The target is a PrcB family protease complex subunit from Flavobacterium; the sequence used may represent one domain of it. Its binding site is made mostly of loops, bordered by a helical stretch and a little strand.

Target sequence: MKQIILFLSLALTFASCSNDNDDGSNIAFTTIYQRDNYGASPGTIPKSNLVITNQTDWNTLLEKLNIITQALYTTPDTNVDFSKYQVIAVFDEVRNSGGYSIDITKITQSNNEITVKVEQLKKGNLTSVITQPFHIVKIAKSNKTVVFK

Starting sequence of the 87-residue minibinder: SPLTPEEVREKVDAILNSPDFPEDVIQFLAYQAYQGDVEGFKATLELLPELEEFVENSDFSPKQKKAFKKLYEIYRKWFEKKIKEAQ

Structure prediction before any mutation:
């Protein structure tokens, strides 16, 4: 019984040593836009990962997006208080079909970094349309370096 | 594959009669920019005034009309640049 407890302790220690899953703590994020950027204008928004920390840079991105959204759709509420928040945006490449996505699925923080996990959950369909997937979120303001995985 | 000038004309005619004009014109311009060739660019430029006039005479909001004007100007400049580069 006591020797079994010691063996179980060693197994747990070994399992802990083999686990490299310190993802840090989760950060809540709020989606502002998640679209496939219908008929993206040439050379307007490249494939990119962006961290936006001020109103000027936010207005610049919004101006590019609003060319399409104002032509087709009502614009959602895009007010961001940059004294409290920052914006994370990911843009995919231009695609020749719909049904693609680019997705911020998890945001975590550690001592020195914010890690943004980016996935492409939808792999395209058979439509013949020009798209550019993107996902834009806000998170609480931070001085930590943002990295994308 | 690139549209011929005749196919470009046919596509613009269809777009001018479409109940989905905003989506169709945006997709047409994007298709010409990403999949077209120089002859398609020239044909598209020749037909832009018809697309512009359609929007000006529409019941779109002033904000939408302004957005279409910016969109057309971006594509006009891009097509002109690509045609010049091919000379």
């Amino acid at each position: 019984m006591k020797q079994i407890i010691l063996f179980l302790s060693l197994a747990l220690t070994f399992a802990s040593c083999s686990n490299d899953n310190d993802d840090g703590s989760n950060i809540a994020f709020t989606t502002i836009y998640q679209r496939d950027n219908y008929g993206a204008s040439p050379g307007t928004i490249p494939k990119s990962n962006l961290v936006i920390t001020n109103q000027t840079d936010w207005n610049t991105l919004l101006e590019k997006l609003n060319i399409i959204t104002q032509a087709l759709y009502t614009t959602p509420d895009t007010n961001v208080d940059f004294s409290k928040y920052q914006v994370i945006a990911v843009f995919d490449e231009v695609r020749n079909s719909g049904g693609y996505s680019i997705d911020i699925t998890k945001i975590t923080q550690s001592n020195n970094e914010i890690t943004v996990k980016v996935e492409q959950l939808k792999k395209g369909n058979l439509t013949s349309v020009i798209t550019q997937p993107f996902h834009i979120v806000k998170i609480a303001k931070s001085n930590k370096t943002v990295v994308f995985k | 594959s690139p549209l011929t000038p005749e196919e470009v004309r046919e596509k613009v005619d269809a777009i001018l009669n479409s109940p989905d004009f905003p989506e169709d014109v945006i997709q047409f311009l994007a298709y010409q920019a990403y999949q077209g060739d120089v002859e398609g660019f020239k044909a598209t430029l020749e037909l832009l005034p018809e697309l512009e006039e359609f929007v000006e005479n529409s019941d779109f909001s002033p904000k939408q009309k302004k957005a279409f004007k910016k969109l057309y100007e971006i594509y006009r400049k891009w097509f002109e640049k690509k045609i010049k580069e091919a000379q």

The site includes target residues Y38 to T44, the region from E63 to L72, and loop residues V94, N96 and S128 to I130. The binder faced it with helices 2 and 4, and all swaps below were in the binder. Structures and effects on binding were all computed, with nothing measured in the laboratory.

## Variant 1: W78Y

W78Y, in helix 4, left predicted affinity about the same, and the starting design was kept. Tyrosine lay against target P42 as tryptophan had, suggesting that a smaller ring can cover this proline. Elsewhere, binder Q64 gained a hydrogen bond to the target's A71 backbone and binder K70 met target I67, without net benefit.

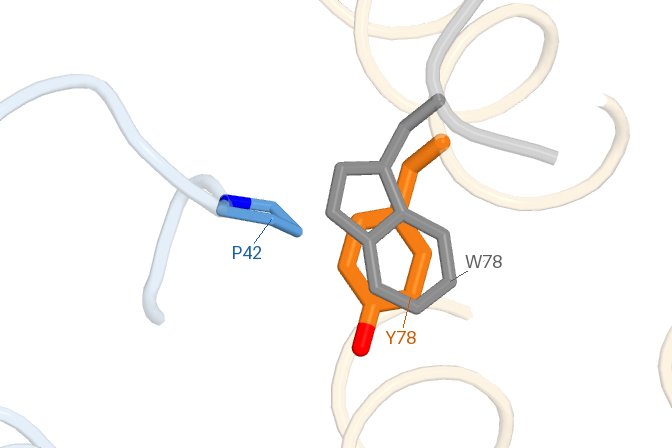
W78Y beside target P42, with the old side chain in gray, the new one in orange and the target in blue. Throughout, dashed lines are the polar contacts of just the one model drawn; the discussion ignores those that don't recur across predictions.

## Variant 2: A30T

The helix 2 swap A30T was predicted to bind worse and was dropped. Alanine had rested against target I130, and the threonine variant could not be placed reliably. There may be too little room here for a branched, partly polar side chain.

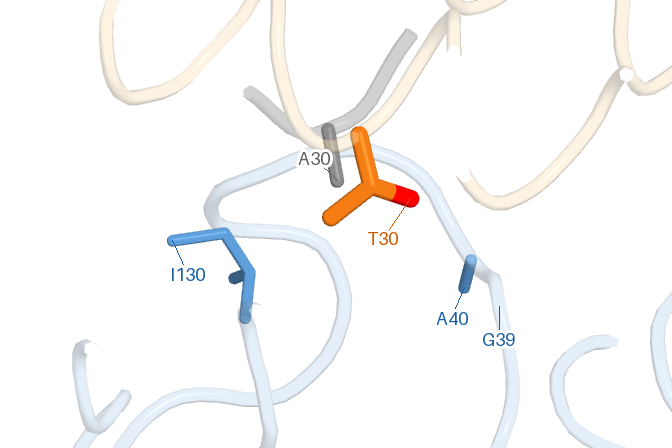
A30T with target G39, A40 and I130.

## Variant 3: Q27E

With Q27E in helix 2, predicted affinity fell, so glutamine stayed. Its amide had formed a hydrogen bond to the backbone of target I130. Glutamate has a similar shape but cannot donate such a bond, a plausible explanation, although the variant's position on the target was uncertain.

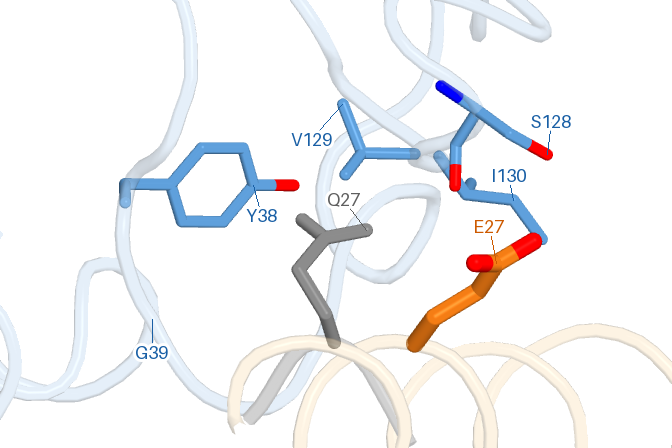
Q27E among target Y38, G39, S128, V129 and I130.

## Variant 4: Y75F

Y75F, in helix 4, underperformed the starting design in silico and was set aside. Tyrosine had lain across target S41 and P42, while phenylalanine gave no dependable model of the complex. Only the hydroxyl was removed, so that group probably helps the ring suit this partly polar loop.

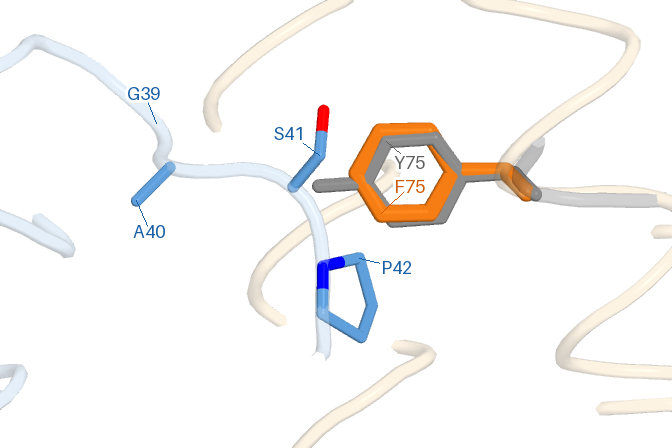
Y75F laid onto the earlier design's pose, with target G39, A40, S41 and P42.

## Variant 5: L71V

The helix 4 swap L71V made little difference to predicted binding and was not carried forward. Valine preserved leucine's contact with target I67, so leucine's extra length appeared unnecessary for that hydrophobic contact.

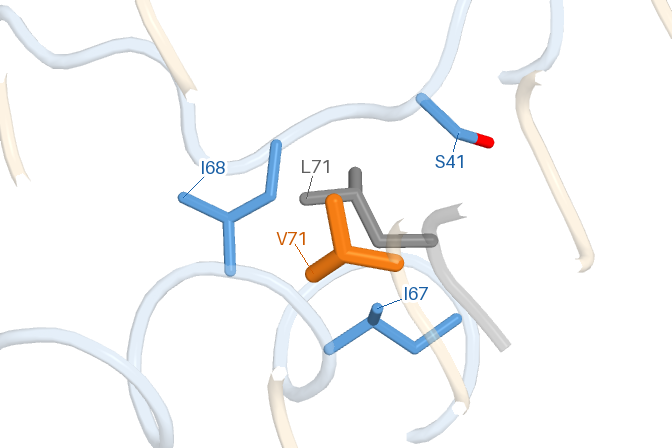
L71V near target S41, I67 and I68.

## Variant 6: Y75A

Predicted affinity fell sharply with Y75A, and tyrosine was retained. The swap removed the ring that had covered target S41 and P42, and no reliable binding arrangement emerged. Taken with the smaller loss from Y75F, this suggests that both ring and hydroxyl contribute.

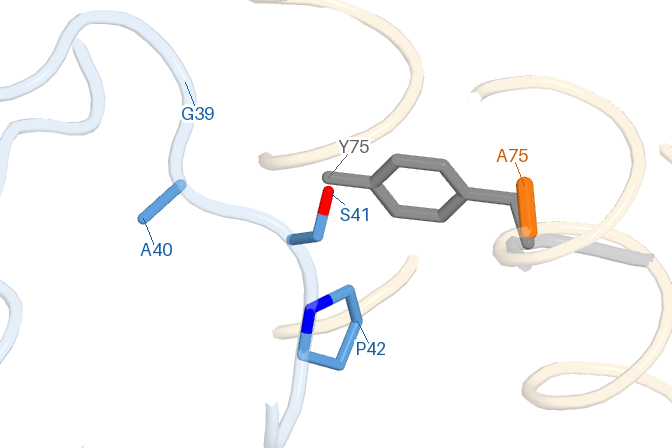
Y75A superimposed on the earlier design's pose beside target G39, A40, S41 and P42.

## Variant 7: F68V/K70M

Together, the helix 4 swaps F68V/K70M were predicted to destabilize the complex, and neither was kept. Binder F68 had contacted target A71, and binder K70 had grazed target E63; the new contacts could not be established. Losing aromatic bulk or a positive charge near the glutamate could each explain the result.

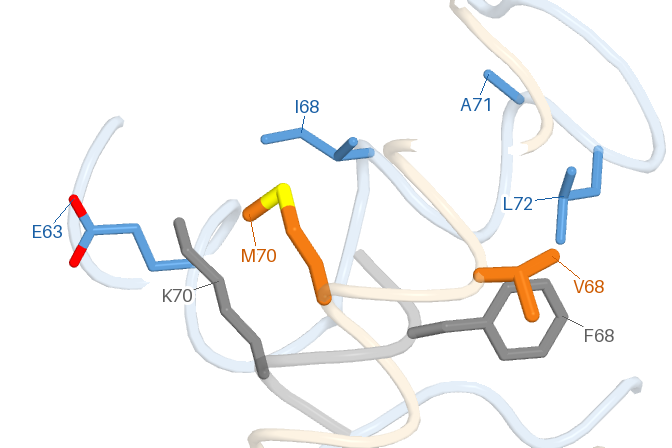
F68V/K70M with target E63, I68, A71 and L72.

## Variant 8: A33I/W78F

A33I/W78F, spanning helices 2 and 4, was predicted to bind worse and was discarded. Both original residues had faced target P42, alanine lightly and tryptophan more fully. The earlier tolerance of tyrosine at binder position 78 hints at crowding by isoleucine, but the swaps were not separated and the modelled complex was unreliable.

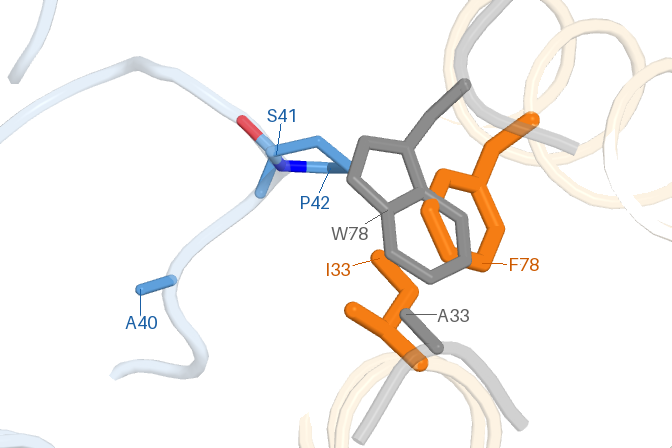
A33I/W78F around target A40, S41 and P42.

## Variant 9: Q27E/Y34N

Combining Q27E/Y34N in helix 2 lowered predicted affinity, leaving the starting design in place. Binder Y34 had covered target P42, V94 and I130, a hydrophobic patch that asparagine seems ill suited to span. However, the variant had no clear placement, and Q27E had already underperformed alone, so the cost of Y34N remained unknown.

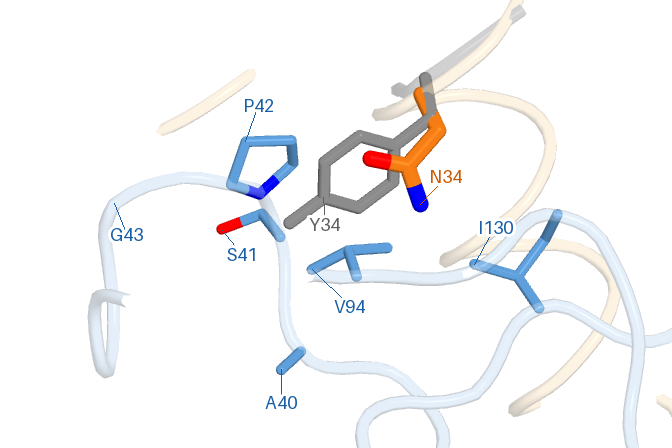
Y34N with target A40, S41, P42, G43, V94 and I130.

## Variant 10: L71E

L71E was predicted to destabilize the complex severely and was rejected. Leucine had sat against target I67, whereas the glutamate variant could not be positioned with confidence. Since valine was tolerated, the likely problem was burying a negative charge beside a hydrophobic side chain.

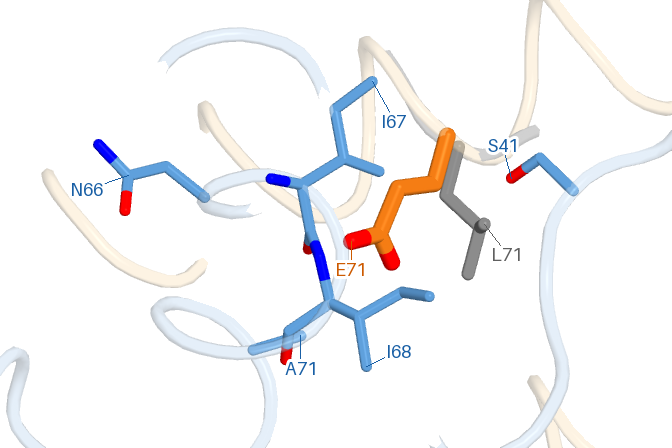
L71E laid onto the earlier design's pose, with target S41, N66, I67, I68 and A71.

## Variant 11: I74E

Predicted affinity rose with I74E in helix 4, making this the best design so far. Isoleucine had leaned on target S41, while glutamate only brushed target S41 and I67. Binder Y34 also gained a hydrogen bond to the backbone of target A40. Glutamate's own contacts explain little, so the benefit may have been indirect.

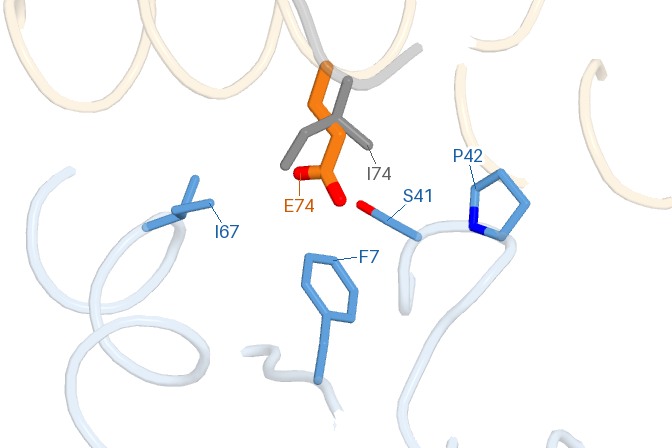
I74E with target F7, S41, P42 and I67.

## Variant 12: Y31K

Added to I74E, the helix 2 swap Y31K was predicted to bind far better and was carried forward. Tyrosine had scarcely reached target I130. Lysine lay against it and formed a hydrogen bond to the backbone of target S128, although the bond between binder Y34 and target A40 disappeared. Lysine probably suits this loop because its hydrocarbon stem can cover isoleucine while its amine reaches a backbone carbonyl.

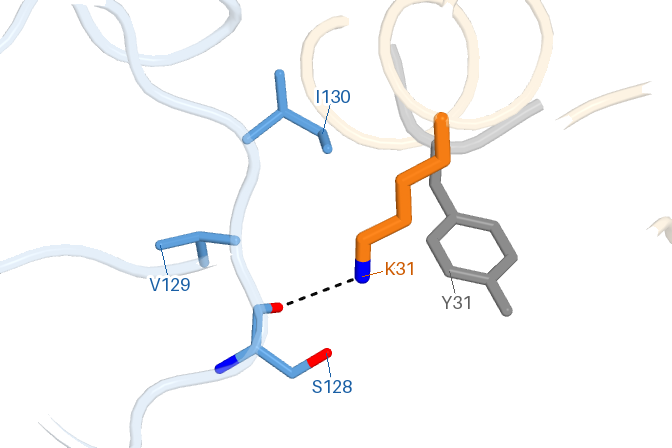
Y31K beside target S128, V129 and I130.

## Variant 13: P22A/E23I

P22A/E23I, early in helix 2, underperformed the Y31K/I74E design in silico and was dropped. Binder position 22 kept its faint contact with target L72 and now skimmed target A71, while position 23 still met target Y38 and L72. These similar contacts do not explain the loss or assign it to either swap.

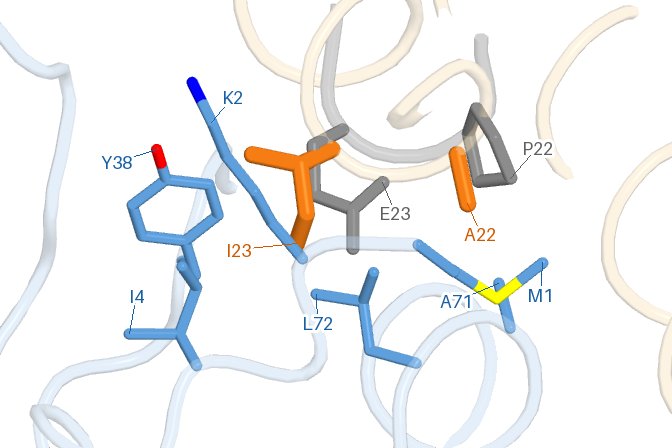
P22A/E23I with target M1, K2, I4, Y38, A71 and L72.

## Variant 14: E23D

E23D caused a large fall in predicted affinity, so glutamate remained. It had rested against target Y38 and L72, and the aspartate variant yielded no trustworthy arrangement. Aspartate keeps the charge but is one methylene shorter and less favorable in helices, so lost reach or a less stable helix may be responsible.

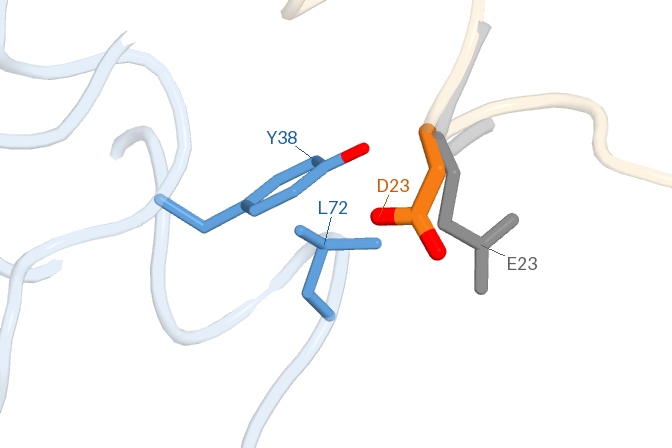
E23D superimposed on the earlier design's pose near target Y38 and L72.

## Variant 15: F68L

The F68L variant was predicted to bind far worse and was not kept. Phenylalanine had contacted target A71, whereas leucine met target L72. A new hydrogen bond between binder Y75 and the target's A40 backbone did not compensate. The aromatic ring may help seat helix 4, which would also fit the loss with F68V/K70M.

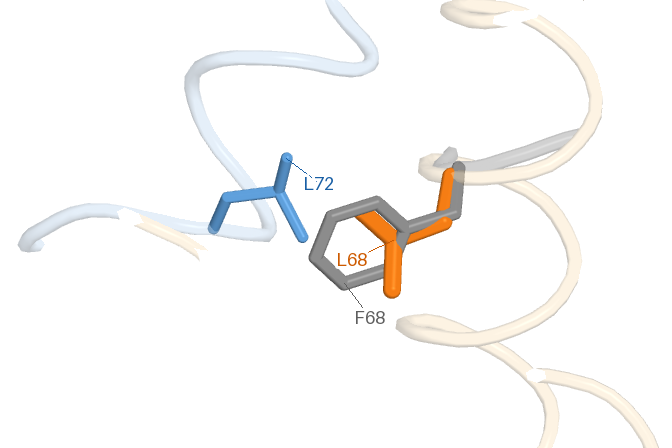
F68L beside target L72, with the old binder laid onto the new pose.

## Variant 16: E74K

Reversing a charge with E74K greatly lowered predicted affinity, and the swap was discarded. In the best design so far, binder E74 had lain against target P42; lysine's contacts were uncertain. With both isoleucine and glutamate accommodated here, the positive charge or greater length was the probable difficulty.

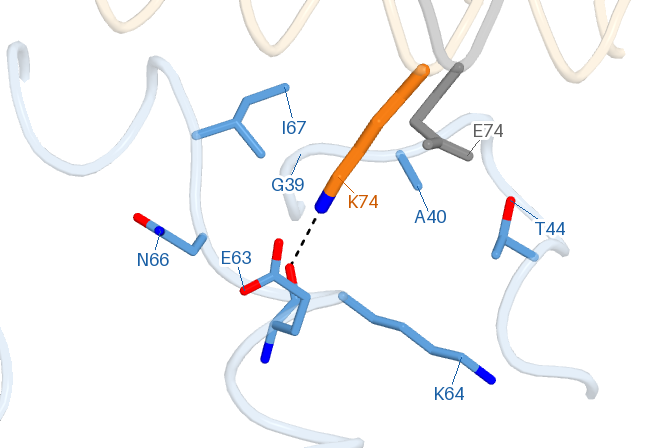
E74K with target G39, A40, T44, E63, K64, N66 and I67.

## Variant 17: Q64H

Predicted binding was essentially unchanged by Q64H in helix 4, so glutamine stayed. It had lightly touched target Q70 and A71, and histidine grazed only A71. Binder F68 gained contact with target I68 while binder A67 lost contact with target Q70, consistent with a minor rearrangement at the interface edge.

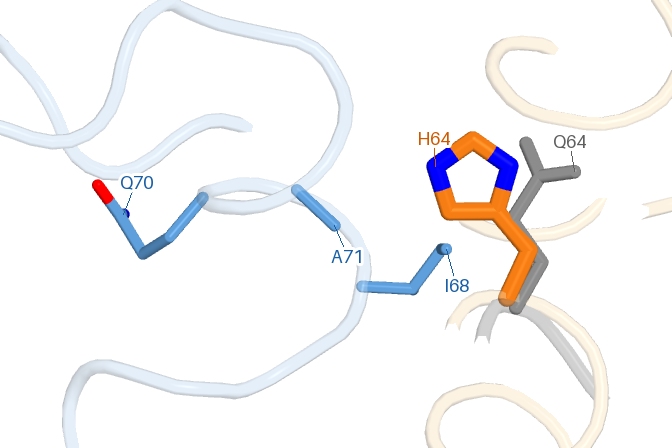
Q64H near target I68, Q70 and A71.

## Variant 18: L71N/E74I

L71N/E74I was predicted to stabilize the complex and became the best design so far. Leucine had contacted target P42 and I67. Asparagine kept the I67 contact, settled against target Q70 and formed hydrogen bonds with target S41 and Q70. Binder position 74 returned to its original isoleucine, against target S41.

In helix 2, binder I26 gained contacts with target T69 and Q70, binder Y34 regained its bond to the target's A40 backbone, and binder A30 lost contact with target G39. A neutral amide may satisfy nearby polar groups without the charge that L71E introduced. Still, L71N was never tested alone, so the gain belongs to the pair.

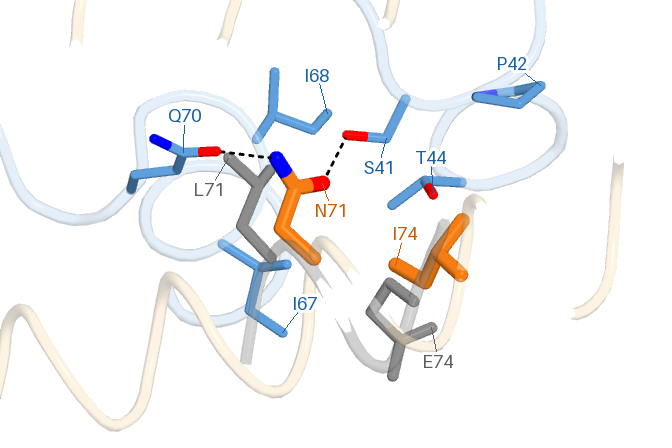
L71N/E74I with target S41, P42, T44, I67, I68 and Q70.

## Variant 19: I26E/Y34F

The helix 2 pair I26E/Y34F underperformed by a wide margin in silico and was rejected. Binder I26 had nestled among target Y38, T69, Q70 and L72. Binder Y34 had covered target A40, P42 and V94 while bonding to the A40 backbone. The variant could not be placed reliably; a buried charge, the missing hydroxyl or both could account for the loss.

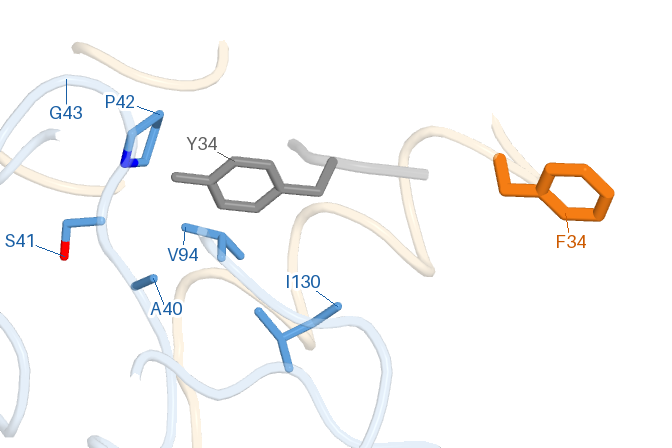
Y34F laid onto the earlier design's pose, with target A40, S41, P42, G43, V94 and I130.

## The resulting design and the target's preferences

Variant 18 was the best overall, differing from the start by Y31K/L71N. It was predicted to bind far better than the starting design, with a confidently modelled interface.

Final sequence: SPLTPEEVREKVDAILNSPDFPEDVIQFLAKQAYQGDVEGFKATLELLPELEEFVENSDFSPKQKKAFKKNYEIYRKWFEKKIKEAQ

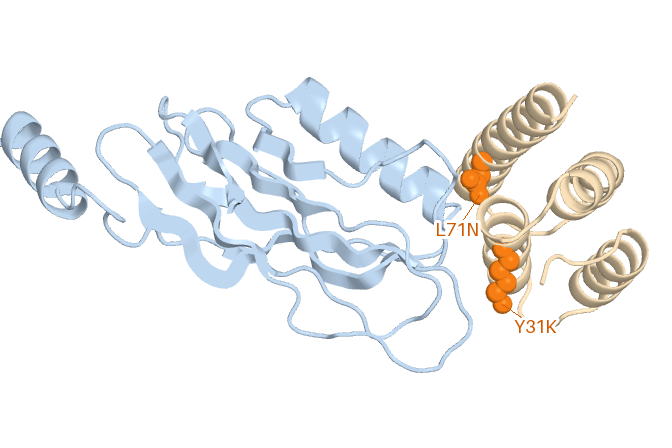
The whole final complex, with the target in pale blue, the binder in pale orange and side chains that differ from the start as orange spheres.

On binder helix 2, the predictions favor hydrogen bond donors facing the target's S128 to I130 backbone: glutamine at 27 and lysine at 31, with a small alanine at 30. They also favor glutamate at 23 against target Y38. Binder I26 and Y34 made broad contacts, though neither was varied alone, and the untested Q35 bonded to target N96.

On helix 4, they favor phenylalanine at 68, tyrosine at 75 over target S41 and P42, and an aromatic ring at 78 against that proline. Position 71 suited uncharged residues, with the best result coming from asparagine bonded to target S41 and Q70, alongside isoleucine at 74. The predictions argue against glutamate at binder positions 27 or 71, lysine at 74, threonine at 30, and smaller side chains at 23, 68 or 75, even when the swap looks conservative.